# Shaping a minibinder for a bacterial VOC family protein

The starting design is an 89-residue helical minibinder that rests mainly its fourth, fifth and sixth helices against a bacterial VOC family protein. All structures are modelled, and whether an edit helps, harms or preserves binding is decided by computation, not measurement.

Target: MTFKKLDHIAIVVANTDEALKLYRDVLGLPVRFSQVLEDQNVRLTHLDMGNADLQLVEPLVDDHPLQKALAERGEHLHHFCFYVDSVEEMIATTLPSMGVPSRDAQPRSGPNGRQTAFIDPANTHNVLIEITSDTES

Starting design: QRSVFERFVERHMEPEDREAAREVFGEVLDDEDLDRVVEAYLSSETARRMAASGRPLTLGDAAYDLQAAMTKRQRRRLDRALEDYRRRQ

The two are predicted to dock like this:
Amino acid sequence: MTFKKLDHIAIVVANTDEALKLYRDVLGLPVRFSQVLEDQNVRLTHLDMGNADLQLVEPLVDDHPLQKALAERGEHLHHFCFYVDSVEEMIATTLPSMGVPSRDAQPRSGPNGRQTAFIDPANTHNVLIEITSDTES
Amino acid sequence: QRSVFERFVERHMEPEDREAAREVFGEVLDDEDLDRVVEAYLSSETARRMAASGRPLTLGDAAYDLQAAMTKRQRRRLDRALEDYRRRQ
């Protein structure tokens, strides 16, 4: 089965501390991890929903592309992500053969040493769909 | 006599995460800094909200909450210590 499970649903937030007042303190979702990806200038916080994570994405610099999205749309759903066996194989072979090629030519680095990529939204109804896998090496 | 940090771990954390917390935070902070960071958390609005919820803190909760009183260098060391811990599991 190519798309094995939902890994996470991601939302763009202005401030992780404020978001946690709702998602953790009121809704009861514990933090699984929170990590700064310095190369991408974001903080990612994963909350455990039991069967998938809720991912909070906070841009950390004023010129981050997500700041414009926050200013225009407020906090919002950004993407959802499938867990797959191999992001590299999906980019190179599987997604092209299905007619939904990756937007990324090579895997990107995700949190905790994972690989990630986005499917080109032109072919998925303008919905951002991410894929992720554990590192194969 | 138990430290502020050890009492925090025993009273506020999920049982299955207590040993991990001792290992990870103890690797990053000395005893004085551990107690200082925990005391800052316990006086925070976050601690009051979490206490009202009645839910114990996971390792992830504690890492996020305690990092607020850490220096930038300590936060980076914490991130690395957490990654190393997960890889050993």

Residues belong to the binder unless marked as the target's. Arg49 forms a salt bridge with target Asp25, while Asp61 and Asp65 pair with target Arg24. Thr58 and Asp61 hydrogen-bond to the backbone of target Val31, Tyr64 lies between a target helix and strand, and Arg86 reaches target Asn112. Each candidate is compared with the parent sequence, the best design so far.

## 1. Glu39Gln/Gly60Asp/Leu78Phe

Gly60 grazes target Val31 and Arg32, while Glu39 and Leu78 make no steady target contact. Does this candidate exceed, retain or fall short of the parent's binding?

It is predicted to fall far short, with no reliable pose. Aspartate may crowd the target strand where glycine fits, but the edits cannot be separated.

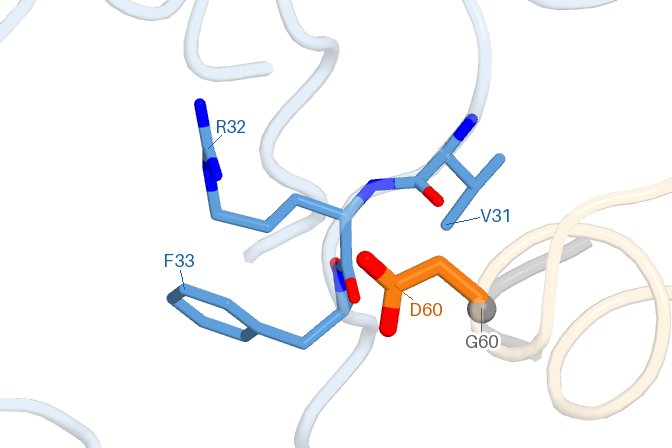
Gly60Asp on the parent's pose near target Val31, Arg32 and Phe33, with the old residue gray, the new orange and the target blue. The close-ups each come from a single predicted structure, whose polar contacts are dashed; the text follows the consensus of the predictions, so the two can differ.

## 2. Gly60Glu/Asp61Trp/Tyr64Ser

Beside Gly60, Asp61 holds target Arg24, Pro30 and Val31. Tyr64 packs against target Thr16, Leu20 and Ser34 and hydrogen-bonds to target Asp17. Is it true that this candidate would outperform the parent?

No, it is predicted to underperform badly. No dependable pose emerges, plausibly because an acid and an aromatic ring disappear together.

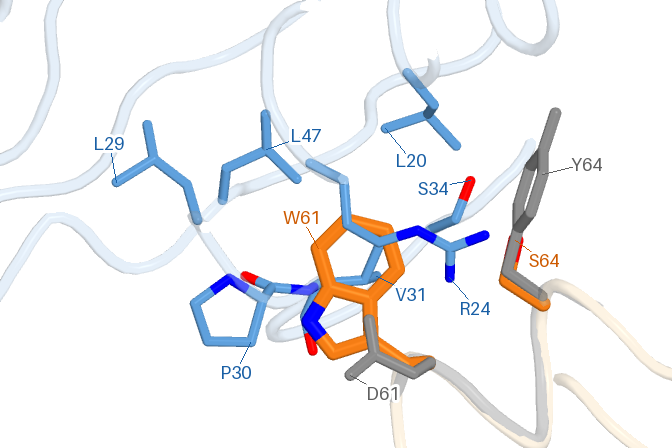
Asp61Trp/Tyr64Ser on the parent's pose, near target Leu20, Arg24 and Val31.

## 3. Asp65Gln/Gln67Glu/Arg86Ser

Asp65 pairs with target Arg24, while Gln67 and Arg86 hydrogen-bond to target Arg43 and Asn112, respectively. What would you expect from these edits?

Expect weaker binding. Glu67 gains a salt bridge to target Arg43, Lys72 gains one to target Glu38, and Asp79 meets target Gln35. However, Gln65 and Ser86 lose their partners, which apparently matters more.

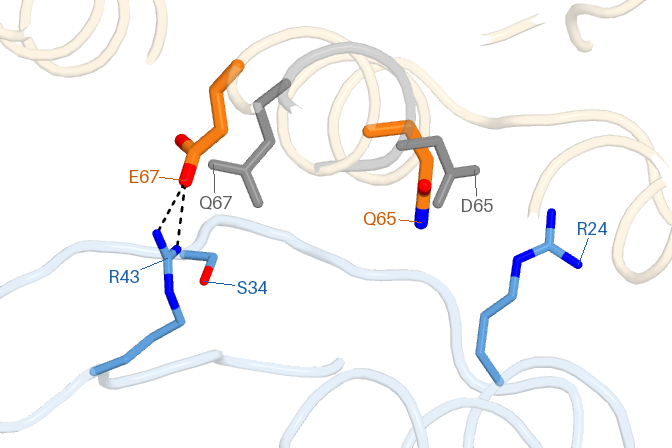
Gln67Glu/Asp65Gln with target Arg24, Ser34 and Arg43.

## 4. Met50Gln/Arg76Lys

Met50 packs against target Arg24, and Arg76 brushes target Glu38. Are these edits deleterious to binding?

No, they are predicted to be neutral. Gln50 loses its contact while Lys76 forms a salt bridge with target Glu38. The effects may cancel, or both may be small.

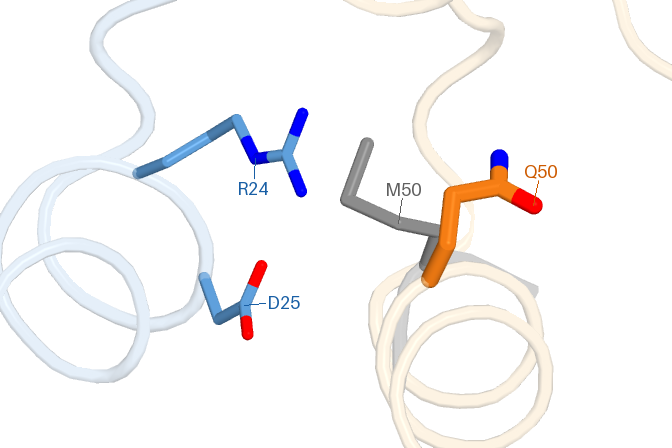
Met50Gln beside target Arg24 and Asp25.

## 5. Gly60Asp/Leu78Phe

Gly60 skims target Val31 and Arg32, and Leu78 has no lasting target contact. Does this pair retain the parent's binding?

It falls far short in the prediction, without a credible pose. Candidate 1 therefore did not need Glu39Gln to fail. Crowding at position 60 remains plausible, though Phe78 could disturb the binder's own packing.

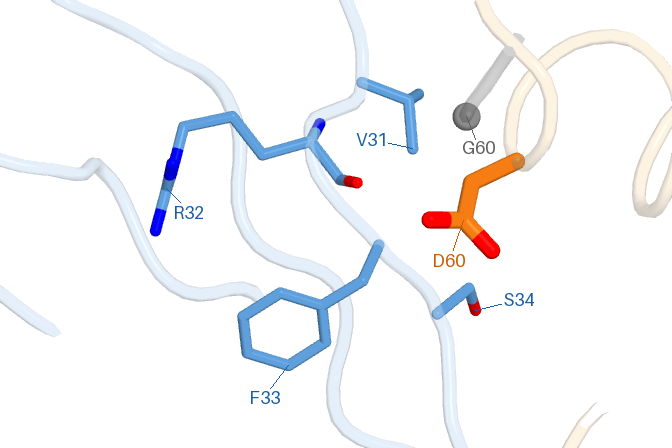
Gly60Asp beside target Val31 through Ser34.

## 6. Tyr64His/Asp79Glu

Tyr64 covers target Leu20 and bonds to target Asp17, while Asp79 lightly touches target Ser34 and Val36. Would this candidate outperform the parent?

It is predicted to do far worse and finds no convincing pose. Histidine's smaller, more polar ring may fill tyrosine's place poorly, although Glu79 could contribute.

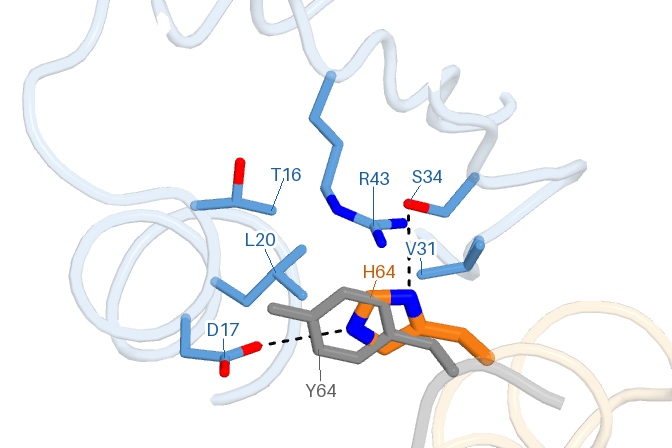
Tyr64His among target Thr16, Asp17, Leu20 and Ser34.

## 7. Tyr64Asp/Asp79Asn

Here the ring against target Leu20 becomes an acid, and the acid near target Ser34 becomes an amide. What should happen to binding?

Expect it to weaken greatly, with the pose uncertain. A likely cause is that aspartate removes packing surface and brings charge to a partly hydrophobic patch.

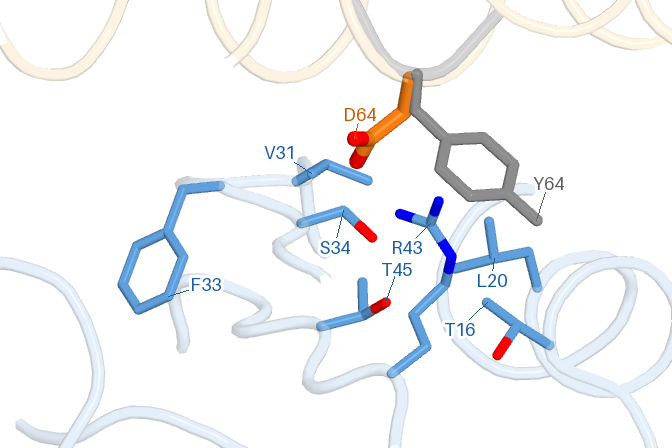
Tyr64Asp on the parent's pose, near target Thr16, Leu20 and Ser34.

## 8. Ser53Thr/Tyr64Phe

Ser53 just reaches target Asp25, and Tyr64 both packs and hydrogen-bonds at target Asp17's helix. Are these small edits harmful?

Yes, predicted binding drops. Thr53 packs against target Asp25, and Phe64 keeps the ring's packing but lacks the hydrogen bond to target Asp17. This suggests that tyrosine's hydroxyl matters too.

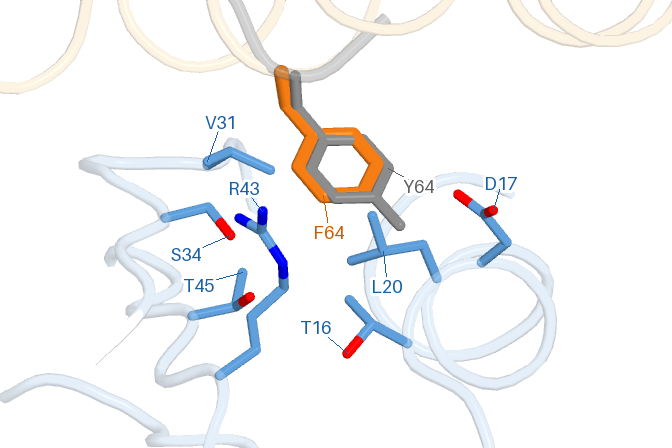
Tyr64Phe among target Thr16, Asp17, Leu20 and Ser34.

## 9. Arg2Pro/Ser53Thr/Arg86Asn

Arg2 has no steady target contact, Ser53 grazes target Asp25, and Arg86 hydrogen-bonds to target Asn112. Does this candidate match, exceed or trail the parent?

It exceeds it in predicted binding and becomes the parent sequence, carrying all three edits forward. Thr53 packs against target Asp25, and Asn86 both bonds to and packs against target Asn112, while Pro2 makes no contact. Snugger fits may explain the gain, and Thr53's presence here points to Phe64 as the previous candidate's problem.

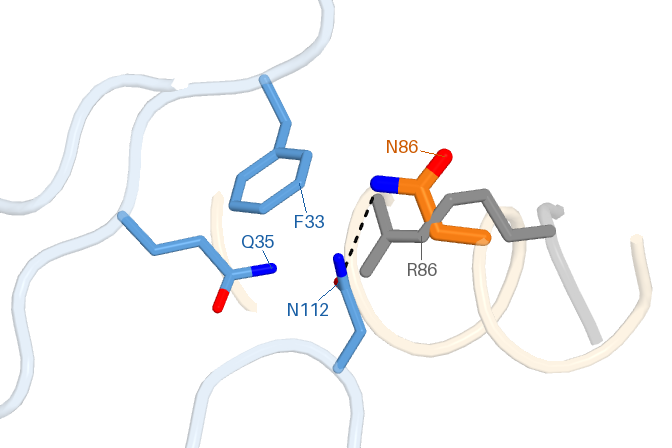
Arg86Asn with target Phe33, Gln35 and Asn112.

## 10. Arg49Lys/Glu83Asp

Arg49 packs against target Lys21 and Asp25, forming a salt bridge with the latter. Glu83 brushes target Gln35, Asn112 and Gly113. Would these charge-preserving edits beat the parent?

No, predicted binding is much worse. Asp83 keeps the same light contacts, but Lys49 hardly reaches target Asp25. Arginine's length and broad charged tip probably matter.

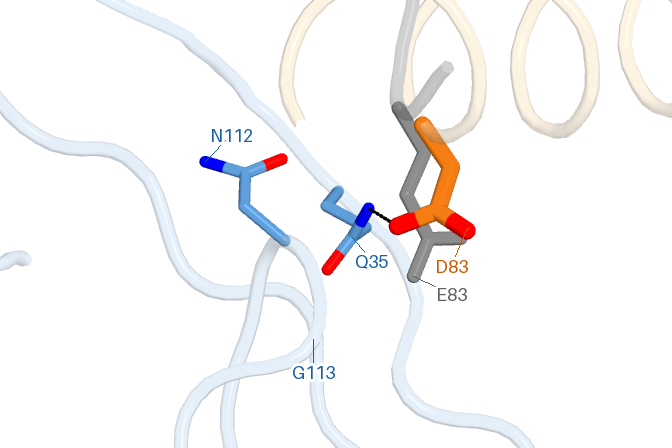
Glu83Asp near target Gln35, Asn112 and Gly113.

## 11. Arg55Met/Gly60Thr/Asp61Asn

Arg55 packs against target Pro30, close to the like-charged target Arg24. Asp61 pairs with that same target arginine, and Gly60 skirts the target strand. What would you expect here?

Expect far weaker binding, with no trustworthy pose. Any relief from repulsion may be outweighed by neutralizing Asp61 or enlarging Gly60.

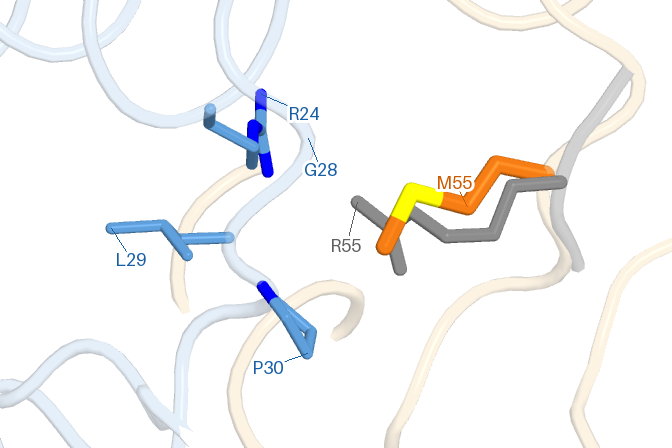
Arg55Met on the parent's pose, near target Arg24 and Pro30.

## 12. Gly60Ala/Tyr64Asn/Asp79Gly

Gly60 and Asp79 touch the target lightly, whereas Tyr64 packs broadly and bonds to target Asp17's side chain and backbone. Is this combination deleterious?

Yes, severely so in the prediction, which yields no reliable pose. Losing the ring may suffice, but Ala60 adds bulk and Gly79 could loosen its helix.

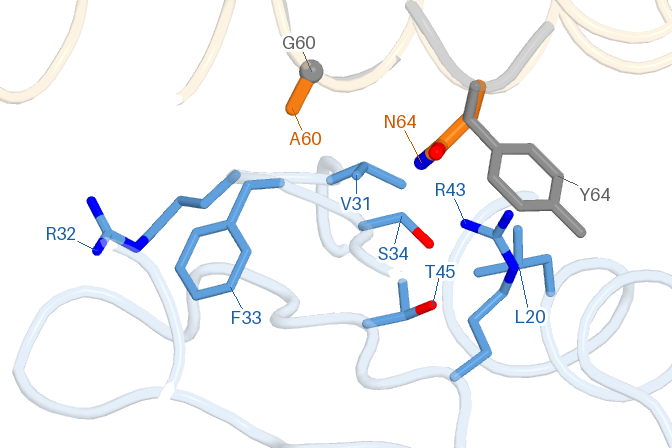
Tyr64Asn/Gly60Ala on the parent's pose, near target Leu20, Val31 and Ser34.

## 13. Gln67Trp/Arg76Glu/Asn86Val

In this parent, Gln67 and Arg76 only graze target Arg43 and Glu38, respectively, while Asn86 bonds to target Asn112. Is binding retained, exceeded or reduced?

Predicted binding is greatly reduced. Trp67 packs against target Arg43 and Glu83 bonds to target Gly113's backbone, but Glu76 loses contact and Arg49 stops packing against target Asp25. Val86 touches target Asn112 without a hydrogen bond, so added packing seems a poor substitute for polar pairing.

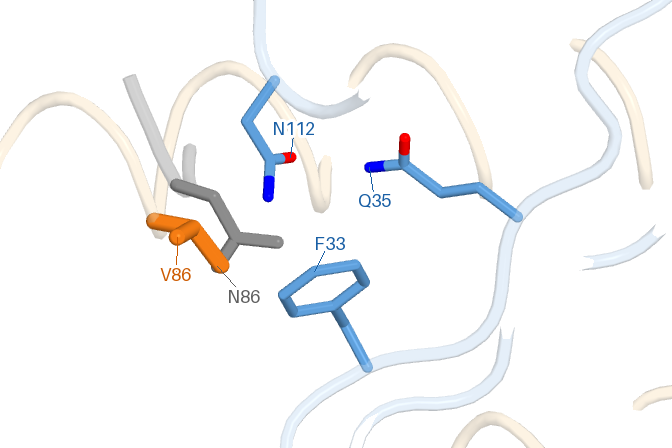
Asn86Val with target Phe33, Gln35 and Asn112.

## 14. Met50Arg/Glu83Arg

Met50 rests against target Arg24, and Glu83 skims target Gln35, Asn112 and Gly113. Is it true that two arginines would do better?

No, the prediction is roughly a tie. Arg50 forms a salt bridge with target Asp25 but sits near target Arg24, so attraction and repulsion may balance. Arg83 packs against target Asn112, and Arg55 shifts from target Pro30 to target Gly28 and Asp25's backbone.

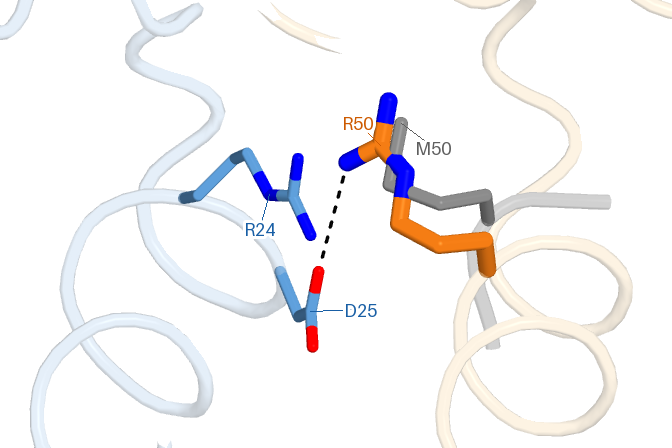
Met50Arg beside target Arg24 and Asp25.

## 15. Asp79Asn/Glu83Ser

Asp79 barely reaches target Ser34, and Glu83 lies loosely by target Gln35, Asn112 and Gly113. What would you expect from removing both charges?

Expect stronger binding, and this candidate becomes the parent sequence. Asn79 hydrogen-bonds to target Val36's backbone, perhaps because an amide can donate a bond where a carboxylate cannot. Ser83's contacts stay light. Tyr64 and Gln67 engage target Arg43, while Asp61 stops packing against target Pro30. Neither edit can take sole credit.

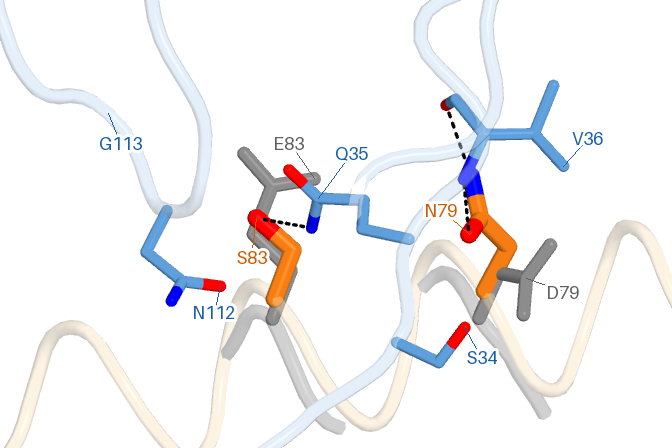
Glu83Ser/Asp79Asn near target Ser34, Gln35, Val36 and Asn112.

## 16. Val9Ala/Asn86Arg

Val9 has no steady target contact, while Asn86 packs against and bonds to target Asn112. Are these edits deleterious?

Yes, predicted binding falls sharply. Arg86 turns from target Asn112 to target Phe33, Tyr64 loses target Arg43, and contacts shift around target Arg24 and Pro30. Arginine may fit less well than asparagine, though Ala9 could also weaken the fold.

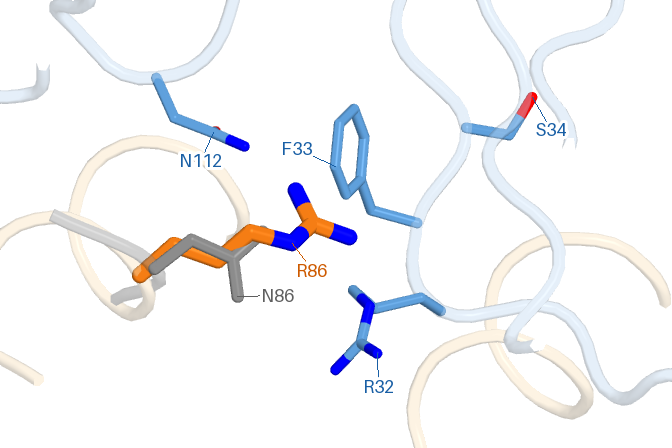
Asn86Arg with target Arg32, Phe33, Ser34 and Asn112.

## 17. Ala68Arg/Asn79Asp

Ala68 makes no regular target contact, and Asn79 bonds to target Val36's backbone. Does this candidate exceed, retain or fall short of the parent's binding?

It is predicted to fall far short. Arg68 forms a salt bridge with target Asp17 and Asp61 regains target Pro30, but Asp79 loses contact and Gln67 loses its bond to target Arg43. Those hydrogen bonds appear more valuable, although Arg68's bulk may also hurt.

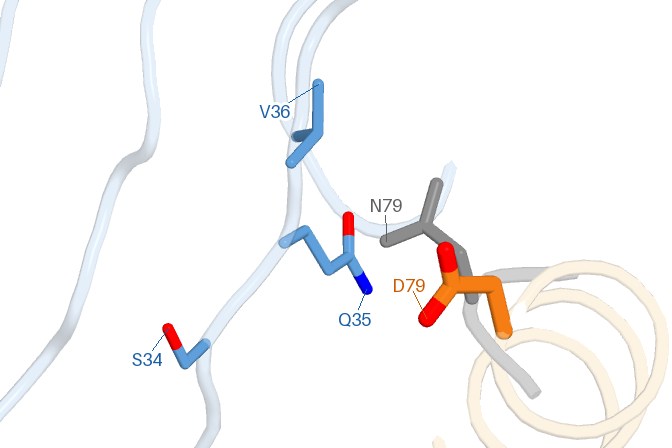
Asn79Asp near target Ser34, Gln35 and Val36.

## What the predictions favor

The best design is candidate 15, carrying Arg2Pro/Ser53Thr/Asp79Asn/Glu83Ser/Arg86Asn. Its interface is confidently modelled, and its predicted binding is far better than the starting design's.

Final design: QPSVFERFVERHMEPEDREAAREVFGEVLDDEDLDRVVEAYLSSETARRMAATGRPLTLGDAAYDLQAAMTKRQRRRLNRALSDYNRRQ

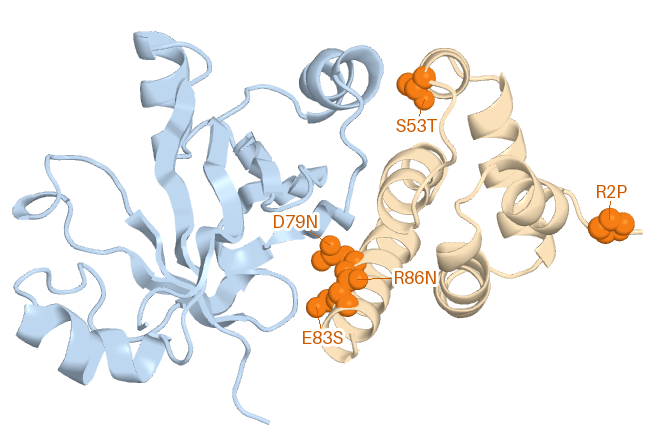
The final complex, with the target pale blue, the binder pale orange and side chains differing from the start as orange spheres.

Since edits always came in groups, individual preferences are inferences. The predictions favor tyrosine at 64, with its ring against target Leu20 and its hydroxyl available to target Asp17. They favor acids at 61 and 65 for target Arg24, arginine at 49 and threonine at 53 for target Asp25, and Thr58 bonded to target Val31's backbone. Neutral amides suit 67, 79 and 86, facing target Arg43, Val36 and Asn112. Positions 50 and 83 appear more tolerant.

The predictions argue against enlarging Gly60, replacing Tyr64 or Asp61, substituting lysine for Arg49, and trading established hydrogen bonds for extra bulk or a new salt bridge.